Mutations in a minibinder against a HIT domain-containing protein

The starting design was a 67-residue minibinder, modelled with its second and third helices and its C-terminal loop against a HIT domain-containing protein from the Terrabacteria group. All structures were predicted, and every binding outcome was computed from their interfaces rather than measured.

Target sequence: MSVLWQDDRIQAALDGQNSMVMAELPGGFAVFGDVQFLPGYSVLLPKREVGSLNELSKREQSLFLQSMATLGDAILTACEPLRVNYDILGNTDHFLHAHVFPRYQSEVPERLAKPVWLYDPSYWRDPQYQYEPSQHDAIRQRITAALKTTN

Starting design: SELEELYKIVYDAFYKAYKDNGNKMTSYVFYKLKGEYIKKGATEDTDDILFDLLDEFIELGLYVYVR

On binder helix 2, Ser27 hydrogen-bonded to target Glu24 and Lys47, Tyr28 rested on target Leu14, and Tyr31, Lys34 and Ile38 gathered around target Arg48. Helix 3 met target Ser57, Arg59, Glu60 and Leu63, with binder Asp52 and Asp55 forming salt bridges to the arginine. The binder's loop ran past target Val21, Glu24 and Phe29.

The first design carried p.Ser27Ala and ranked far lower than the start. Alanine lacks the hydroxyl that had bonded to target Glu24 and Lys47, and the binder could no longer be placed reliably. Losing those bonds may have been too costly in this sequence. The starting design remained the current lead.

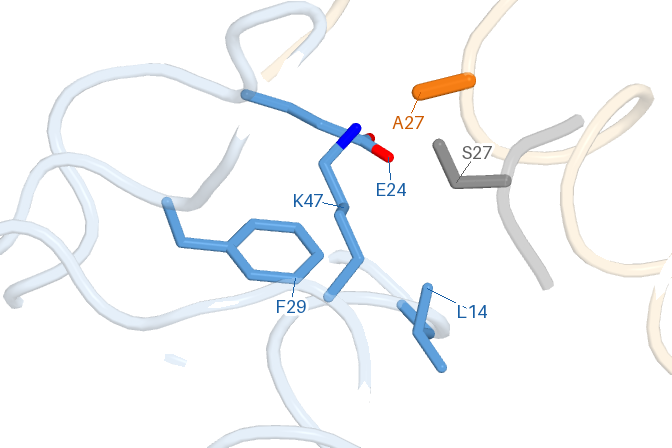
The p.Ser27Ala site, with the old side chain in gray, the new one in orange, and target Leu14, Glu24, Phe29 and Lys47 in blue. Only one of the repeated predictions is pictured each time, with dashes for its possible hydrogen bonds; only those that persist from model to model count as bonds in the text.

The mutation p.Tyr31Pro gave a large predicted loss. Binder Tyr31 had lain against target Lys47 and Arg48, whereas the variant had no dependable binding position. Proline removes the aromatic surface and interrupts backbone hydrogen bonding, so both the contact and helix 2 itself may have suffered.

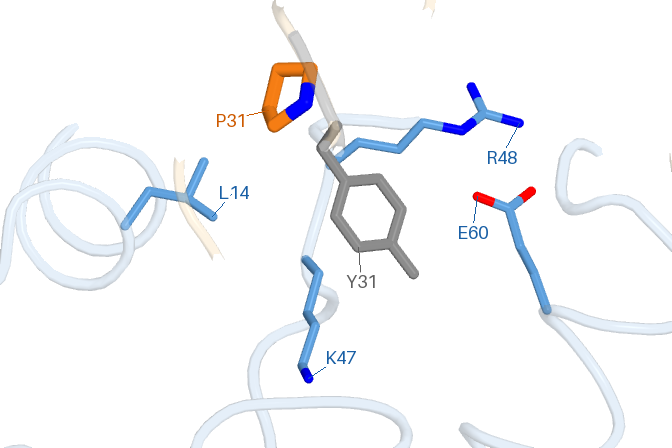
The p.Tyr31Pro variant laid onto the earlier pose, with target Leu14, Lys47, Arg48 and Glu60.

With p.Tyr31Asp, predicted affinity decreased sharply, and the binder's placement was uncertain. An acid might seem suited to target Lys47 and Arg48, but aspartate is too short to cover their long aliphatic stems as a ring can. Together with the proline result, this suggested that packing mattered more here than complementary charge.

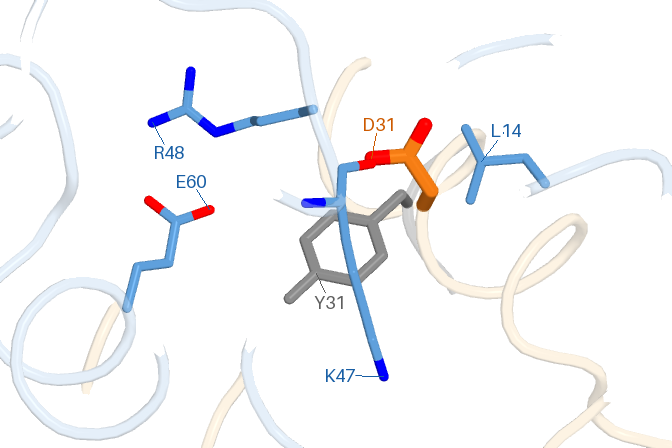
The p.Tyr31Asp variant overlaid on the earlier pose, beside target Leu14, Lys47, Arg48 and Glu60.

Next, p.Tyr28Arg produced a predicted gain. This helix 2 position leaned on target Leu14 both before and after, so the contacts did not explain the difference. Arginine can pack through its stem while offering positive charge, perhaps favorable near target Asp15, although no salt bridge was seen. This design became the current lead.

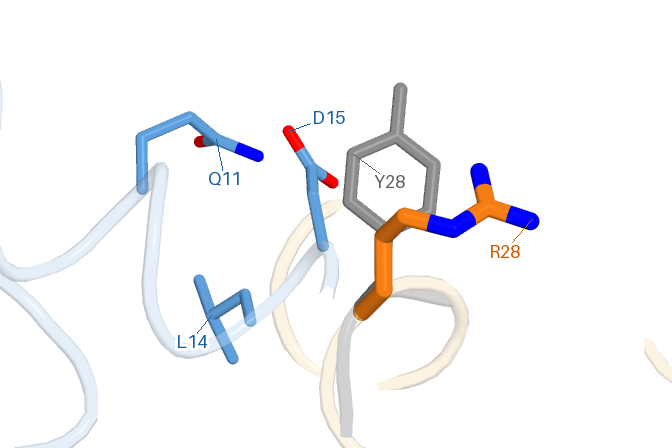
Close-up of p.Tyr28Arg with target Gln11, Leu14 and Asp15.

Made on the Arg28 lead, p.Asp47Ser ranked far lower. Binder Asp47, on helix 3, had hydrogen-bonded to target Ser57, and with serine the complex had no well-defined arrangement. Serine can also form hydrogen bonds, but it probably lacked the reach or charge of the carboxylate.

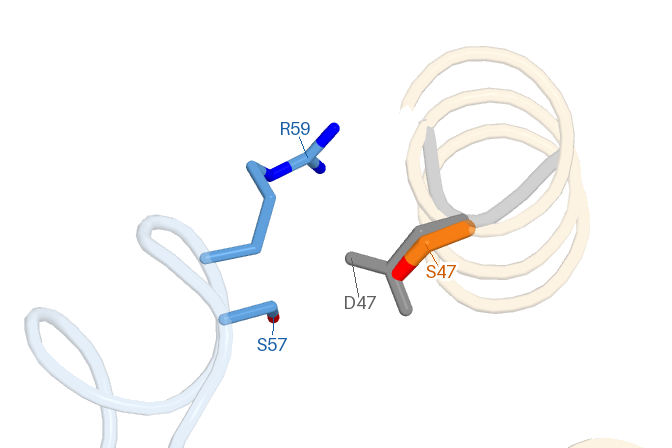
The p.Asp47Ser variant laid onto the earlier pose, with target Ser57 and Arg59.

At the same position, p.Asp47Tyr brought a large predicted loss. No trustworthy placement emerged to show what became of the bond to target Ser57. Tyrosine holds its hydroxyl at the end of a bulky ring, which plausibly fitted poorly where a compact acid had sat.

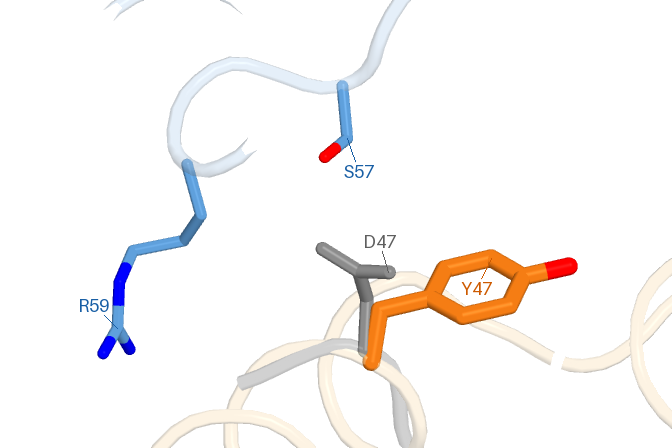
The p.Asp47Tyr variant superimposed on the earlier pose, near target Ser57 and Arg59.

Predicted affinity decreased steeply with p.Asp47Thr. Threonine made no lasting contact with the target, so the bond to Ser57 was gone. On helix 2, binder Lys34 also lost its packing against target Arg48 and Glu60, and binder Ile38 came away from Arg48. Asp47 therefore seemed to help seat the neighboring helix as well as its own.

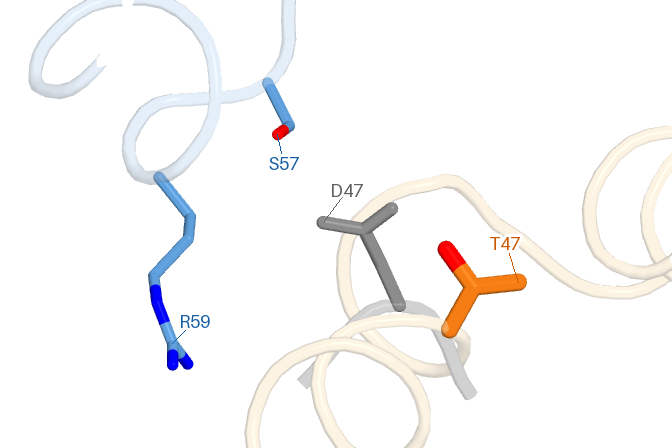
Close-up of p.Asp47Thr with target Ser57 and Arg59.

The design with p.Lys34Tyr ranked about level with the current lead. Lysine had packed against target Arg48 and Glu60, forming a salt bridge to the glutamate but sitting close to the arginine's like charge. Tyrosine stayed against Glu60 and hydrogen-bonded to it and to target Ser57. Binder Asp48 gained a salt bridge to target Arg59, while binder Tyr31 lost its contact with Arg48 and binder Asp47 its bond to Ser57. These exchanges apparently cancelled out, and the mutation was not kept.

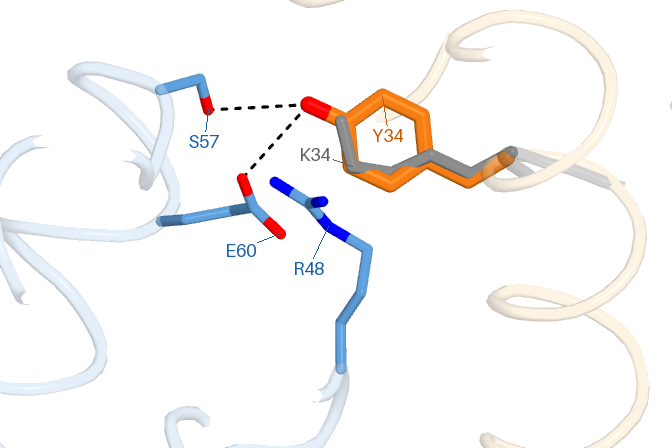
The p.Lys34Tyr site with target Arg48, Ser57 and Glu60.

A large predicted loss followed p.Ser27Tyr. Serine had fitted closely enough to bond with target Glu24 and Lys47, but the tyrosine variant could not be positioned with any certainty. Its ring was probably too large for the space between helix 2 and the target.

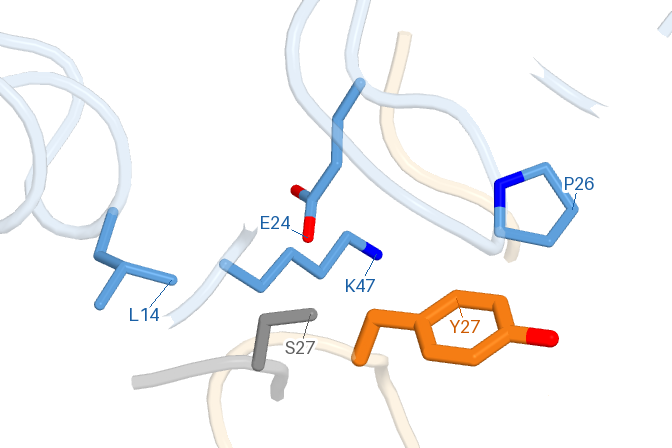
Close-up of p.Ser27Tyr with target Leu14, Glu24, Pro26 and Lys47.

The mutation p.Ser27Ala came up again, now alongside Arg28, and ranked higher. Alanine gave up the hydrogen bonds to target Glu24 and Lys47 and only grazed those residues and target Leu14 and Phe29. Binder Tyr63, meanwhile, gained packing against Glu24. A small, helix-favoring side chain may have let the surfaces settle together. The same mutation had ranked far lower beside Tyr28, so its effect appeared to depend on its neighbor, for reasons the contacts did not reveal. The current lead now carried p.Ser27Ala/p.Tyr28Arg.

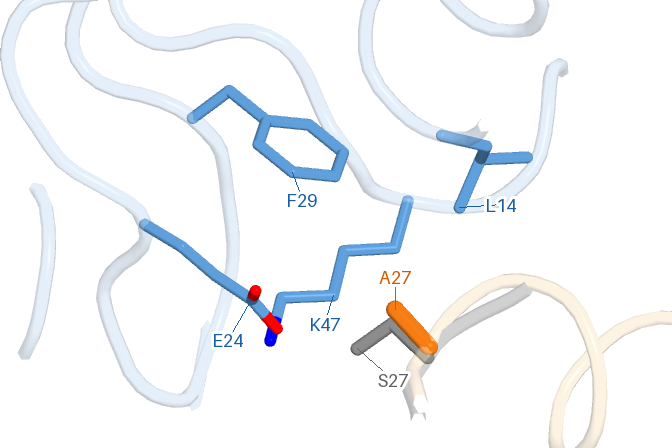
The p.Ser27Ala site with target Leu14, Glu24, Phe29 and Lys47.

Repeated on this lead, p.Asp47Ser gave a large predicted loss. Replacing the carboxylate that bonded to target Ser57 again left the binder's position unresolved. The preference for aspartate over serine thus held with either residue at binder position 27.

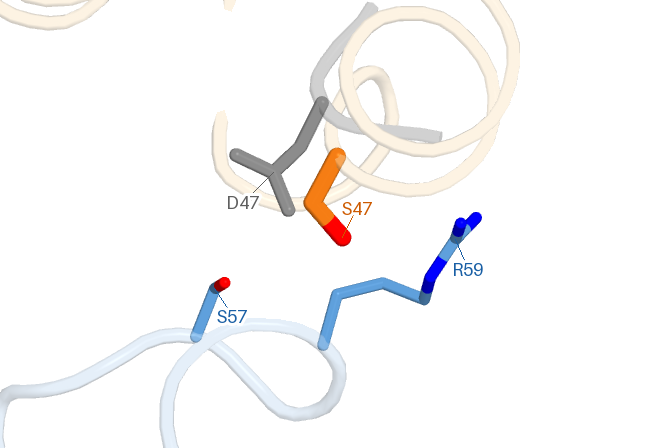
The p.Asp47Ser variant overlaid on the earlier pose, beside target Ser57 and Arg59.

With p.Lys34Met, the design ranked far lower and had no reliable binding mode. Methionine kept a long side chain and removed the like charge near target Arg48, but it could not retain the salt bridge to target Glu60. Since the tolerated tyrosine had hydrogen-bonded to Glu60, a polar link to that residue seemed to be the important feature.

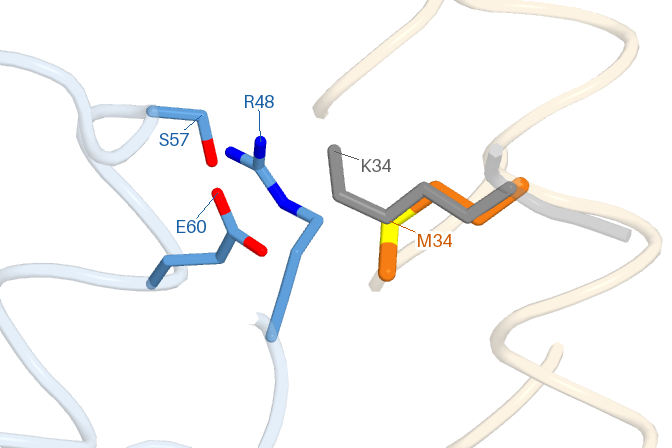
The p.Lys34Met variant laid onto the earlier pose, with target Arg48, Ser57 and Glu60.

Predicted affinity was essentially unchanged by p.Asp20Asn. Neither the acid nor the amide at this helix 1 position touched the target consistently, which probably explained why removing the charge mattered so little. The current lead kept Asp20.

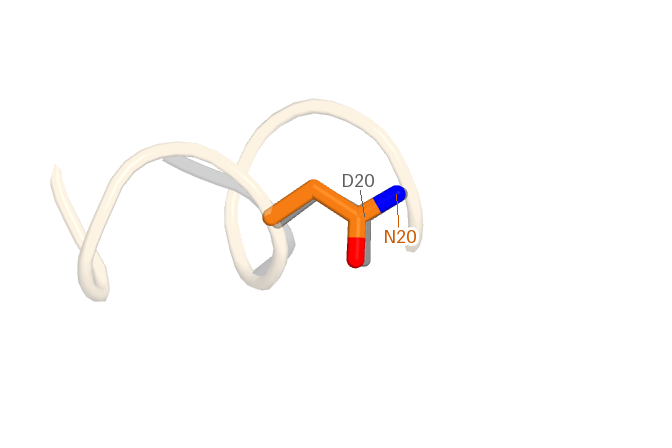
Close-up of p.Asp20Asn, with no target residue near enough to be drawn.

In the binder's loop, p.Tyr65Glu led to a predicted loss. Glutamate lay against target Glu24, as tyrosine had, but this put one acid beside another and removed a broad ring. Binder Arg67 also came close to the like charge of target Lys148. Either repulsion, or the smaller packing surface, could have contributed.

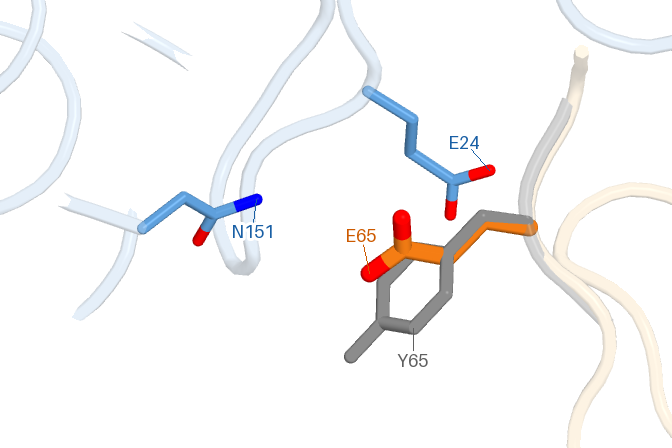
The p.Tyr65Glu site with target Glu24 and Asn151.

The mutation p.Asp48Ile decreased predicted affinity greatly. Binder Asp48, on helix 3, had merely brushed target Arg59, yet the isoleucine variant could not be placed dependably. So faint a contact did not account for the size of the loss. The acid may have added to the negative charge facing Arg59, or a branched hydrophobic residue may have suited this polar stretch of helix poorly.

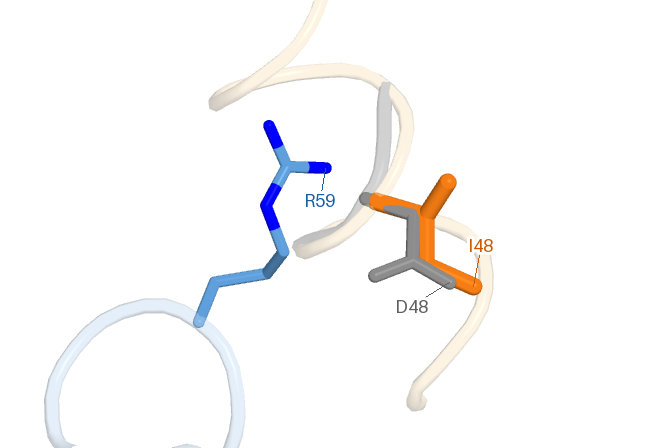
The p.Asp48Ile variant superimposed on the earlier pose, near target Arg59.

The design carrying p.Lys19Glu ranked about the same as the current lead and was not carried forward. Neither lysine nor glutamate made a persistent target contact. As with its neighbor on helix 1, the charge here appeared to matter little to the interface.

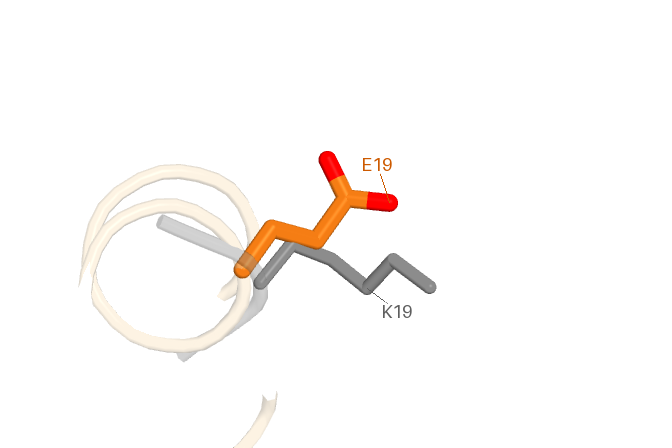
Close-up of p.Lys19Glu, with no target residue close enough to be shown.

For p.Phe51Tyr, the predicted loss was large. Binder Phe51 had nestled against target Arg59, Glu60 and Leu63, whereas the variant found no convincing position. Tyrosine adds only a hydroxyl, which may have crowded this site or become buried without a hydrogen-bond partner.

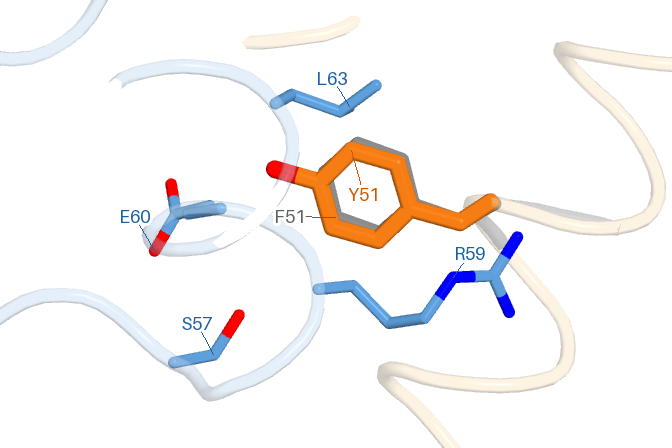
The p.Phe51Tyr variant laid onto the earlier pose, with target Ser57, Arg59, Glu60 and Leu63.

The best design overall was p.Ser27Ala/p.Tyr28Arg. It ranked far higher than the start, and its interface was predicted with confidence.

Final design: SELEELYKIVYDAFYKAYKDNGNKMTARVFYKLKGEYIKKGATEDTDDILFDLLDEFIELGLYVYVR

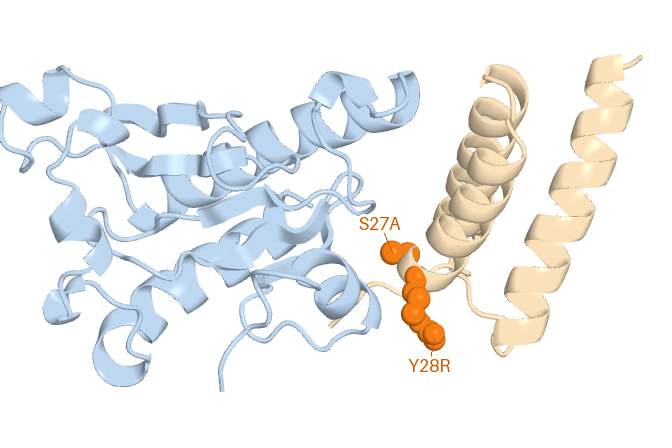
The whole final complex, with the target in pale blue, the binder in pale orange and the side chains that differ from the start as orange spheres.

On binder helix 2, the predictions favored arginine at 28 against target Leu14 and a small residue at 27, where alanine outranked serine only with Arg28 present. They also favored the Tyr31 ring across target Lys47 and Arg48, and a side chain at 34, lysine or tyrosine, able to make a polar contact with target Glu60.

On helix 3, they favored Asp47 for target Ser57, Phe51 for the patch around target Leu63, and Asp48 near target Arg59. In the loop, Tyr65 was preferred to an acid beside target Glu24. Other binder contacts persisted but were never varied: Ile38 against target Arg48, Asp52 and Asp55 paired with target Arg59, and Tyr63 and the Val66 backbone bonded to target Glu24.

The predictions argued against bulk at binder position 27, proline or a short acid at 31, nonpolar replacements at 34 or 48, hydroxyl-bearing substitutes at 47 or 51, and negative charge at 65. The charge changes tried at 19 and 20, away from the interface, made little difference to predicted affinity.